The target was a bacterial hydrogenase maturation protease.

Target sequence: MRILILGLGNTLLSDEGVGIHVIKALAERISPGDEEIELVDGGTLSFTLAGPIGESEALVVVDAAQIRDVPGSLRVYEGEAMDRFLLGNRKSSVHEVGLTDLMSIARLTDSWPARRALVAIQPAVVDWGEVPTEAVAEAVPLACERICSLIEAWRHDPA

Starting nanobody, numbered sequentially along the chain: QWQLVESGGGLVQAGGSLRLSCTASGFSISTFNMGWYRQTAGNEREWVAFITKGGPTYYADSVKGRFTISRDNAKNTVYLQMNSLKPEDTAVYYCATLENGPDGDERYWGQGTPVTVSS

Predicted starting complex, target first:
């Protein structure tokens, strides 16, 4: 199963970079020999990601998003819940531009992965800064654990 | 056994003030992020104020400038000072620990203290 784990954000904008921090931390936890998992720094998105997304069998996106809870809160939106969040909460996503477009492209080409999830982390600060706030930094190892558990669940229950 | 006990709620006129307290027993708050939430009938709990174990504080937009969260680790107590109260602040107020665990956010809740703001 080819699994794409896509971290989004800009590490120069404090909590907006949390998705990238998760990708870096996750790289330390995943076995170097696991050729099925591809970790990608997706930055602030571009249409060039449509190819990798459409070629993947499973997709995890990690991003800062407004989920209406305290800074550092984490939610996992799996499958259709991810789609509803992206379409219904455009104002809530820090990086909503591009991700809904990438989803639309993948759907039009029948390549939107059936196994998919958004790991959303509530930011406190989206302004200049190279480090996340304390609350958001504490979510990074939790996000890694949730991603690892999700992958294990998908691998043990192949569709 | 861990407990969080809120106190200080009651009836107050609009424009008035209340100070809520949340005292912990069975554990030390010094290693936890702590928060205040509130709930009105038929609605989900909403966060109000948040204080990290390192000290930074955060507030919902609806209460910024009116409410202040603080902690006293020696008394094992978290406070919410509520000033310039409005009728829309009427709710049951809950204190919570905010510990991120391996299975997601772990929240330990108090039983709540009701606050009514009359117009």
């Amino acid at each position: 199963m080819r699994i794409l784990i896509l971290g989004l954000g800009n590490t120069l904008l404090s909590d907006e970079g949390v998705g990238i921090h998760v990708i870096k931390a996750l790289a330390e936890r995943i076995s170097p020999g696991d050729e099925e998992i591809e970790l990608v720094d997706g930055g602030t998105l571009s249409f060039t990601l449509a190819g990798p997304i459409g070629e993947s069998e499973a997709l995890v996106v990690v991003d800062a998003a407004q989920i209406r809870d305290v800074p550092g809160s984490l939610r996992v939106y799996e499958g259709e819940a991810m789609d509803r969040f992206l379409l219904g909460n455009r104002k809530s996503s820090v990086h909503e531009v591009g991700l809904t477009d990438l989803m639309s492209i993948a759907r039009l080409t029948d390549s939107w992965p059936a196994r998919r999830a958004l790991v959303a982390i509530q930011p406190a600060v989206v302004d200049w800064g190279e480090v996340p706030t304390e609350a958001v930094a504490e979510a990074v190892p939790l996000a890694c654990e949730r991603i690892c558990s999700l992958i294990e669940a998908w691998r043990h229950d192949p569709a | 056994q861990w407990q969080l006990v809120e106190s200080g709620g009651g009836l107050v006129q609009a424009g008035g003030s209340l100070r809520l307290s949340c005292t912990a027993s069975g554990f030390s708050i010094s290693t936890f992020n702590m928060g205040w939430y509130r709930q009105t009938a038929g609605n989900e709990r909403e966060w109000v104020a948040f204080i990290t174990k390192g000290g930074p504080t955060y507030y919902a937009d609806s209460v910024k400038g009116r409410f202040t969260i603080s902690r006293d680790n020696a008394k094992n107590t978290v406070y919410l000072q509520m000033n310039s109260l409005k009728p829309e602040d009427t709710a049951v107020y809950y204190c919570a620990t905010l510990e991120n665990g391996p299975d997601g956010d772990e929240r330990y809740w108090g039983q709540g203290t009701p606050v009514t703001v009359s117009s």

All structures and binding effects were computed rather than measured.

## Round 1: Y58W

The first replacement, Y58W, enlarged the binder's Tyr58, a CDR2 residue that rested against target Pro71 and Ala124. It was predicted to impair binding severely, and the starting design remained the parent, the best variant so far. No reliable complex could be modelled. The bulkier indole may not have fitted the space occupied by the phenol ring.

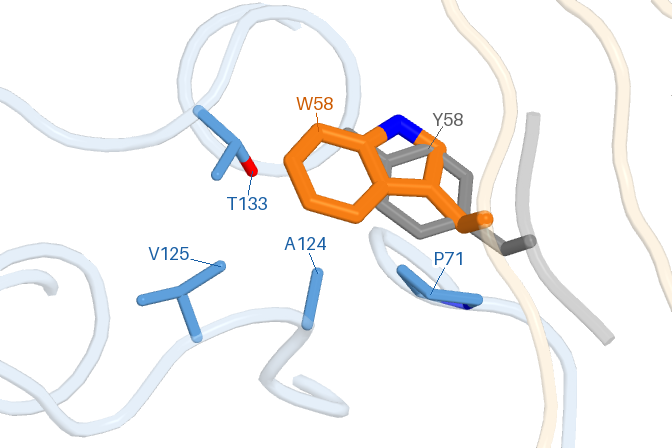
Y58W near target Pro71, Ala124, Val125 and Thr133, with the old side chain gray, the new one orange and target residues blue. These views use one predicted model apiece and draw its polar contacts as dashes; the text goes by what most predictions agree on, which may be fewer bonds.

## Round 2: G54R

Gly54 in CDR2, which only grazed target Glu134, was replaced by arginine. By the model, the variant was less likely to bind, and it was set aside. Its placement on the target was uncertain. Despite the nearby acid, the loop may have needed glycine's small size or backbone freedom more than a positive charge.

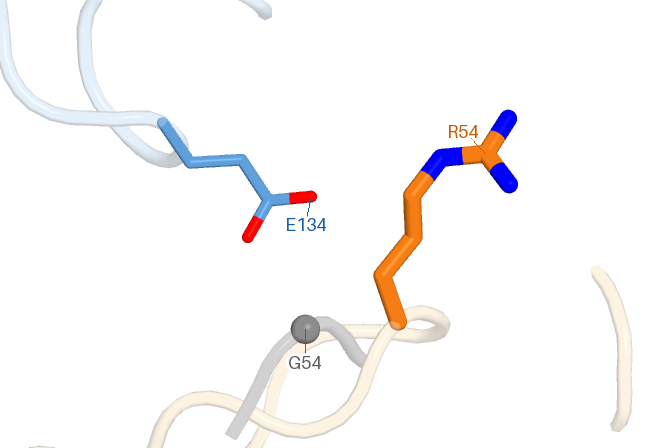
G54R beside target Glu134.

## Round 3: N33G

N33G removed the CDR1 amide that hydrogen-bonded to target Glu138. Predicted binding fell sharply, and the parent was kept. The variant had no dependable binding geometry. Loss of the bond and a more flexible backbone were both plausible causes.

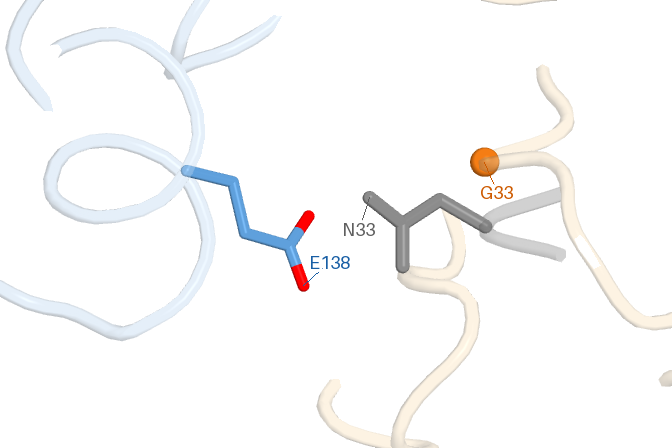
N33G with target Glu138.

## Round 4: G101T

In CDR3, Gly101 had no consistent contact with the target. Its replacement by threonine was predicted to improve binding, and this variant became the parent.

Thr101 itself only brushed target Leu142, but neighbouring Pro102 now lay against target Leu142 and Glu145 and made a backbone hydrogen bond to Arg146. The binder's Arg107 lost a hydrogen bond to target Ser73, along with an unfavourable approach to Arg75. Threonine probably acted by restricting the loop to a shape that suited the target helix.

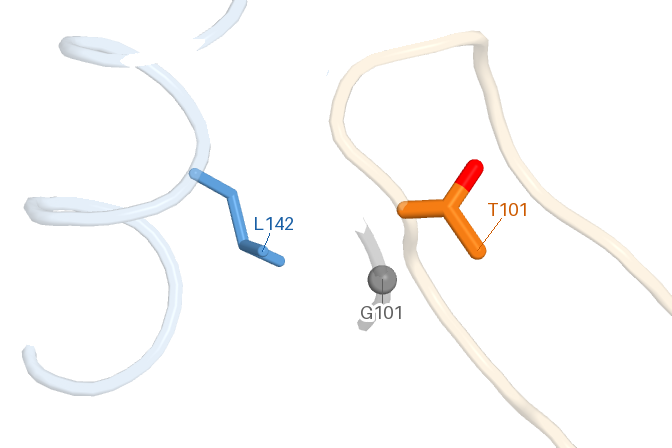
G101T near target Leu142.

## Round 5: T52V

T52V exchanged a hydroxyl for a methyl group at Thr52 in CDR2, which lightly touched target Glu134 in the parent. The model rated the variant far less likely to bind, and it was dropped. No trustworthy complex emerged. Thr52 had hydrogen-bonded to Glu134 in the starting design, which suggested that a polar group mattered beside this carboxylate.

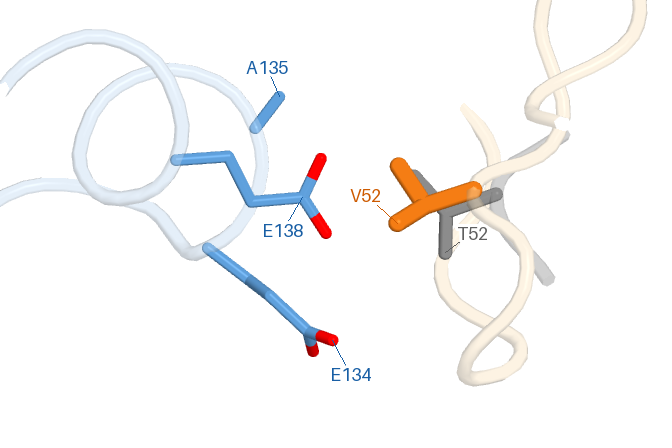
T52V with target Glu134, Ala135 and Glu138.

## Round 6: D105T

D105T neutralized Asp105 in CDR3, which formed a salt bridge with target Arg75 but also sat near the negative charge of target Asp69. Binding was predicted to improve, and the replacement was carried forward with G101T.

Thr105 hydrogen-bonded to target Ser73, and the binder's Asp103 gained a salt bridge with target Arg146, while framework Tyr37 lost its hydrogen bond to Asp69. Relief of repulsion and the new pairings apparently outweighed the losses.

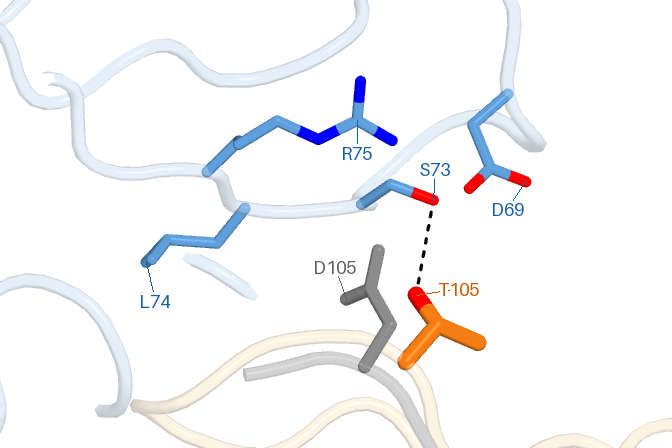
D105T among target Asp69, Ser73, Leu74 and Arg75.

## Round 7: N100Y

Tyrosine was tried in place of Asn100, a CDR3 residue hydrogen-bonded to the backbone of target Gly72. Predicted binding was essentially unchanged, so the parent stood.

Tyr100 bonded instead to the backbone of target Pro71 and spread across Gly72, Ser73, Glu138 and Leu142, and the binder's Tyr37 regained its bond to Asp69. The wider contact brought no net benefit, for reasons the structure left unclear.

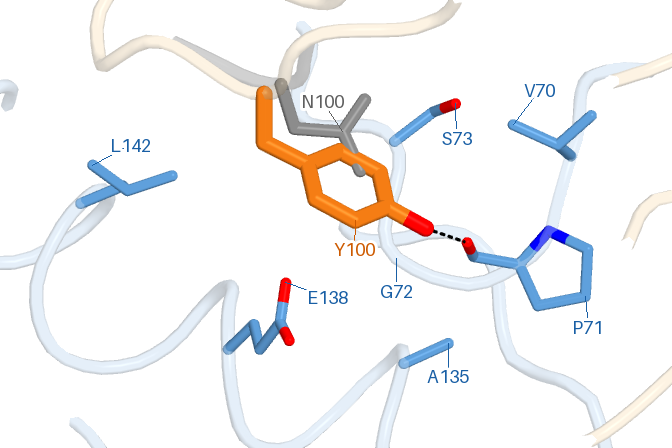
N100Y with target residues including Pro71, Gly72, Ser73, Glu138 and Leu142.

## Round 8: L98V

L98V shortened the CDR3 side chain that leaned on target Val70. By the model, this variant was more likely to bind, and it became the parent, retaining G101T and D105T.

Val98 scarcely reached Val70. Nearby, the binder's Asn100 settled against target Ser73, while Thr105 lost its hydrogen bond to that serine. These shifts did not clearly explain the gain, although a smaller, β-branched residue may have supported the base of the loop better.

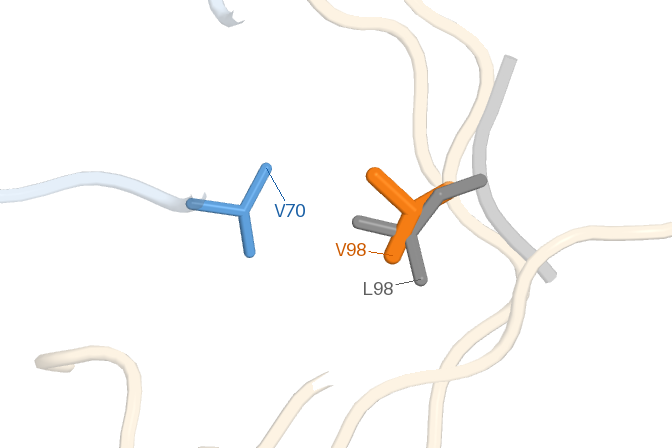
L98V beside target Val70.

## Round 9: F50Y

F50Y added a hydroxyl to Phe50 in CDR2, whose ring covered target Val70 and Pro71. The model found little difference in binding, and phenylalanine was retained. Tyr50 kept the contact with Val70 but not with Pro71, so either ring seemed adequate for this nonpolar patch.

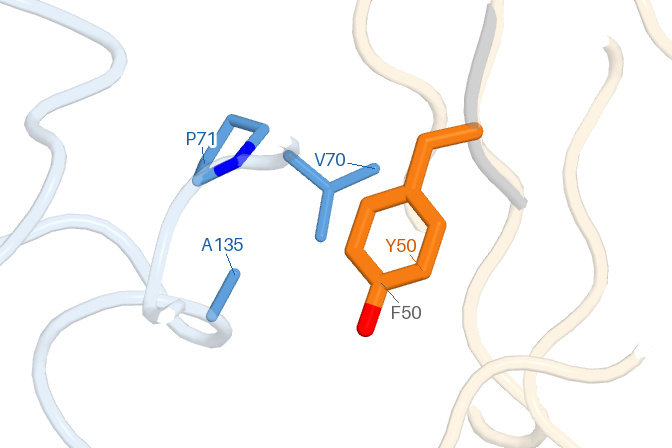
F50Y with target Val70, Pro71 and Ala135.

## Round 10: R107P

Arg107 in CDR3, which formed a salt bridge with target Asp69, was changed to proline. The replacement was predicted to impair binding greatly and was not kept.

Pro107 made no lasting target contact. The binder's Asn100 lost its packing against target Ser73, although Asn33 recovered its bond to target Glu138. The damage could have come from the missing charge or from proline's constrained backbone, which this round could not separate.

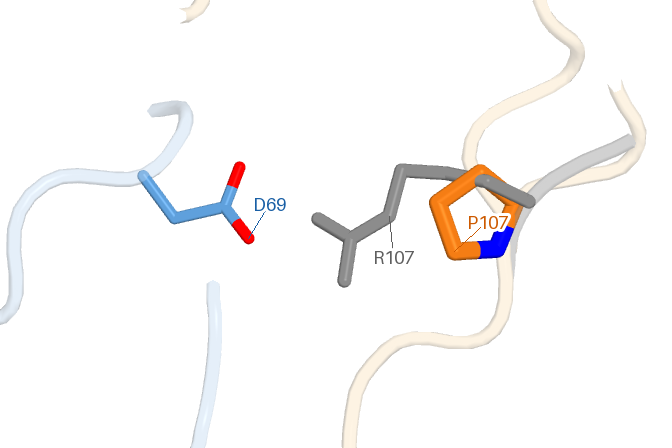
R107P near target Asp69.

## Round 11: P102L

P102L altered the CDR3 proline that lay along target Leu142, Glu145 and Arg146. Binding became much less likely in the model, and proline stayed.

Leu102 still met Leu142 and Glu145 and made a backbone hydrogen bond to Arg146. However, the binder's Asp103 lost its salt bridge, and Pro56 and Asn100 lost their packing against target Glu134 and Ser73, respectively. Proline's rigidity probably helped to position residues well beyond itself.

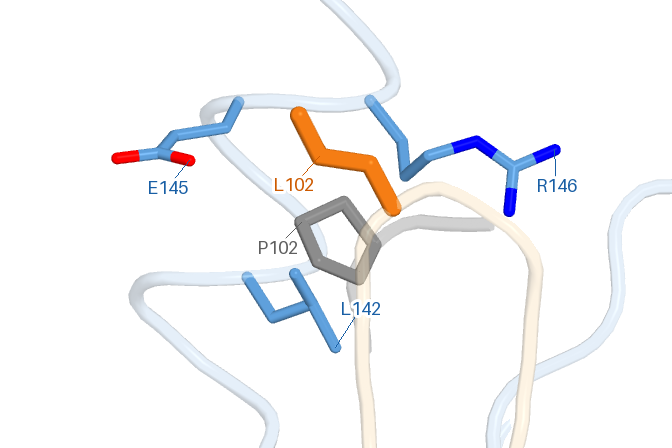
P102L against target Leu142, Glu145 and Arg146.

## Round 12: R107S

The binder's Arg107, still paired with target Asp69, was next replaced by serine. The variant was about as likely to bind as the parent, by the model, and was not adopted.

Ser107 had no persistent target contact, while the binder's Val98 and Asn100 gained packing against target Val70 and Gly72, respectively. The salt bridge thus appeared dispensable, which pointed to backbone constraint as the likelier fault in R107P.

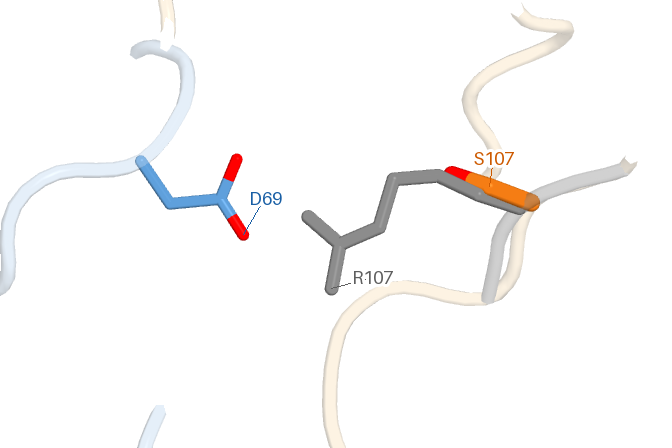
R107S near target Asp69.

## Round 13: T105Y

T105Y placed a large ring at Thr105 in CDR3, which only skimmed target Asp69, Ser73 and Leu74. A steep loss of binding was predicted, and the parent was retained.

Tyr105 lay across target Val70, Gly72 and Ser73 and hydrogen-bonded to the backbones of Pro71 and Gly72. The binder's Asn100 traded target Ser73 for Leu142. The added contacts did not account for the loss, but the ring may have crowded Asn100 out of a better position.

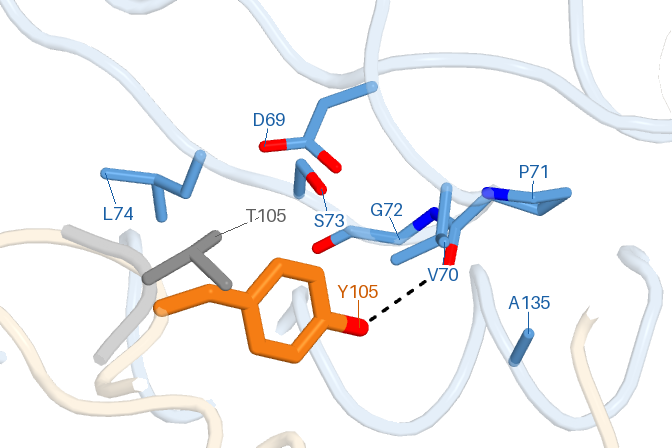
T105Y with target residues including Val70, Pro71, Gly72 and Ser73.

## Round 14: G104A

G104A added a methyl group to Gly104 in CDR3, which made marginal contact with target Leu74. It was predicted to impair binding and was discarded. Ala104 did not consistently reach the target, and other contacts were unchanged. The loop may have required a turn that glycine adopts more easily.

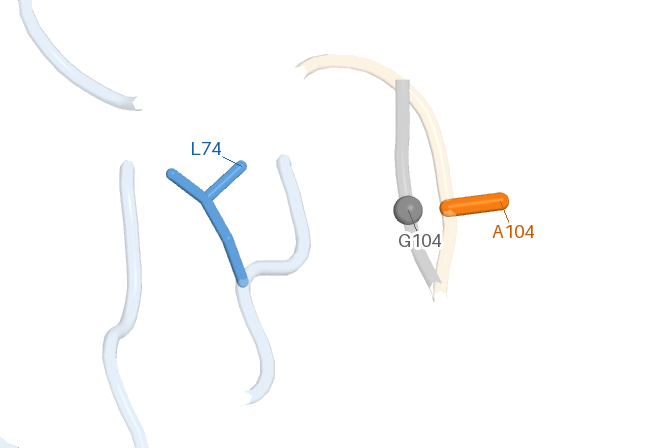
G104A beside target Leu74.

## Round 15: T101S

T101S removed a methyl group from the binder's Thr101, then in light contact with target Leu74 and Leu142. The model judged the variant less likely to bind, and threonine was kept.

Ser101 still grazed Leu142. The binder's Pro102 and Thr105 regained hydrogen bonds to target Arg146 and Ser73, respectively, but Asp103 lost its salt bridge and Asn100 its packing against Ser73. With both glycine and serine ranking below threonine, β-branching seemed to help shape the loop.

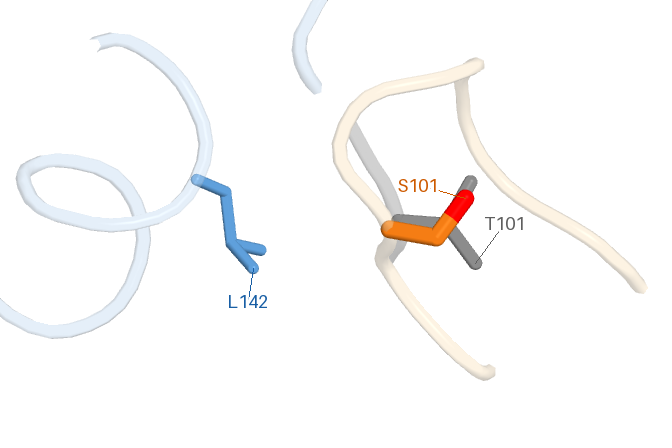
T101S near target Leu142.

## What the predictions favoured

The best design carried L98V+G101T+D105T. It was predicted to bind far better than the start, and its interface was modelled with confidence.

Final sequence: QWQLVESGGGLVQAGGSLRLSCTASGFSISTFNMGWYRQTAGNEREWVAFITKGGPTYYADSVKGRFTISRDNAKNTVYLQMNSLKPEDTAVYYCATVENTPDGTERYWGQGTPVTVSS

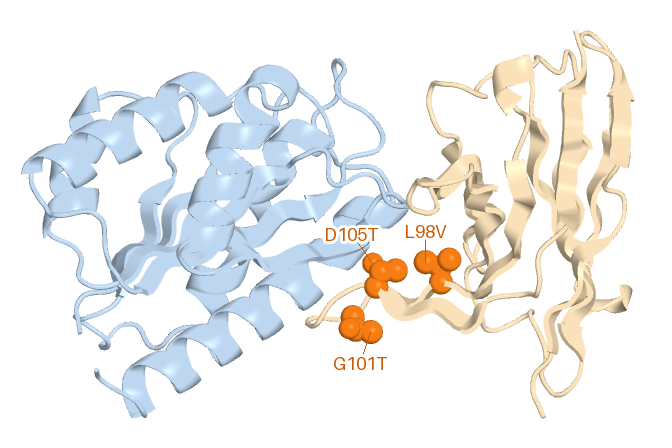
The final complex, with the target pale blue, the binder pale orange and the side chains that differ from the start as orange spheres.

The predictions favoured aromatic binder residues around the target loop from Asp69 to Pro71: Trp47, phenylalanine or tyrosine at position 50, and Tyr58, which also reached target Ala124, Thr133 and Ala135. Small polar side chains suited the target's acids, with Thr52 bonding to Glu134 and Pro56 lying alongside. Asparagine was preferred to glycine at position 33, although its bond to target Glu138 came and went.

In CDR3, Asn100 engaged target Gly72 and Ser73, Pro102 lay on the target helix, and Asp103 paired with target Arg146. The favoured supporting residues were compact and β-branched at positions 98, 101 and 105, with glycine at 104. Position 100 tolerated tyrosine, and position 107 accepted serine despite losing its salt bridge.

The model disfavoured extra bulk at binder positions 54, 58 and 104, an acid or a large ring at 105, loss of the hydroxyl at 52, leucine for proline at 102, and proline at 107. A well-shaped CDR3 appeared to matter more to predicted binding than additional contacts did.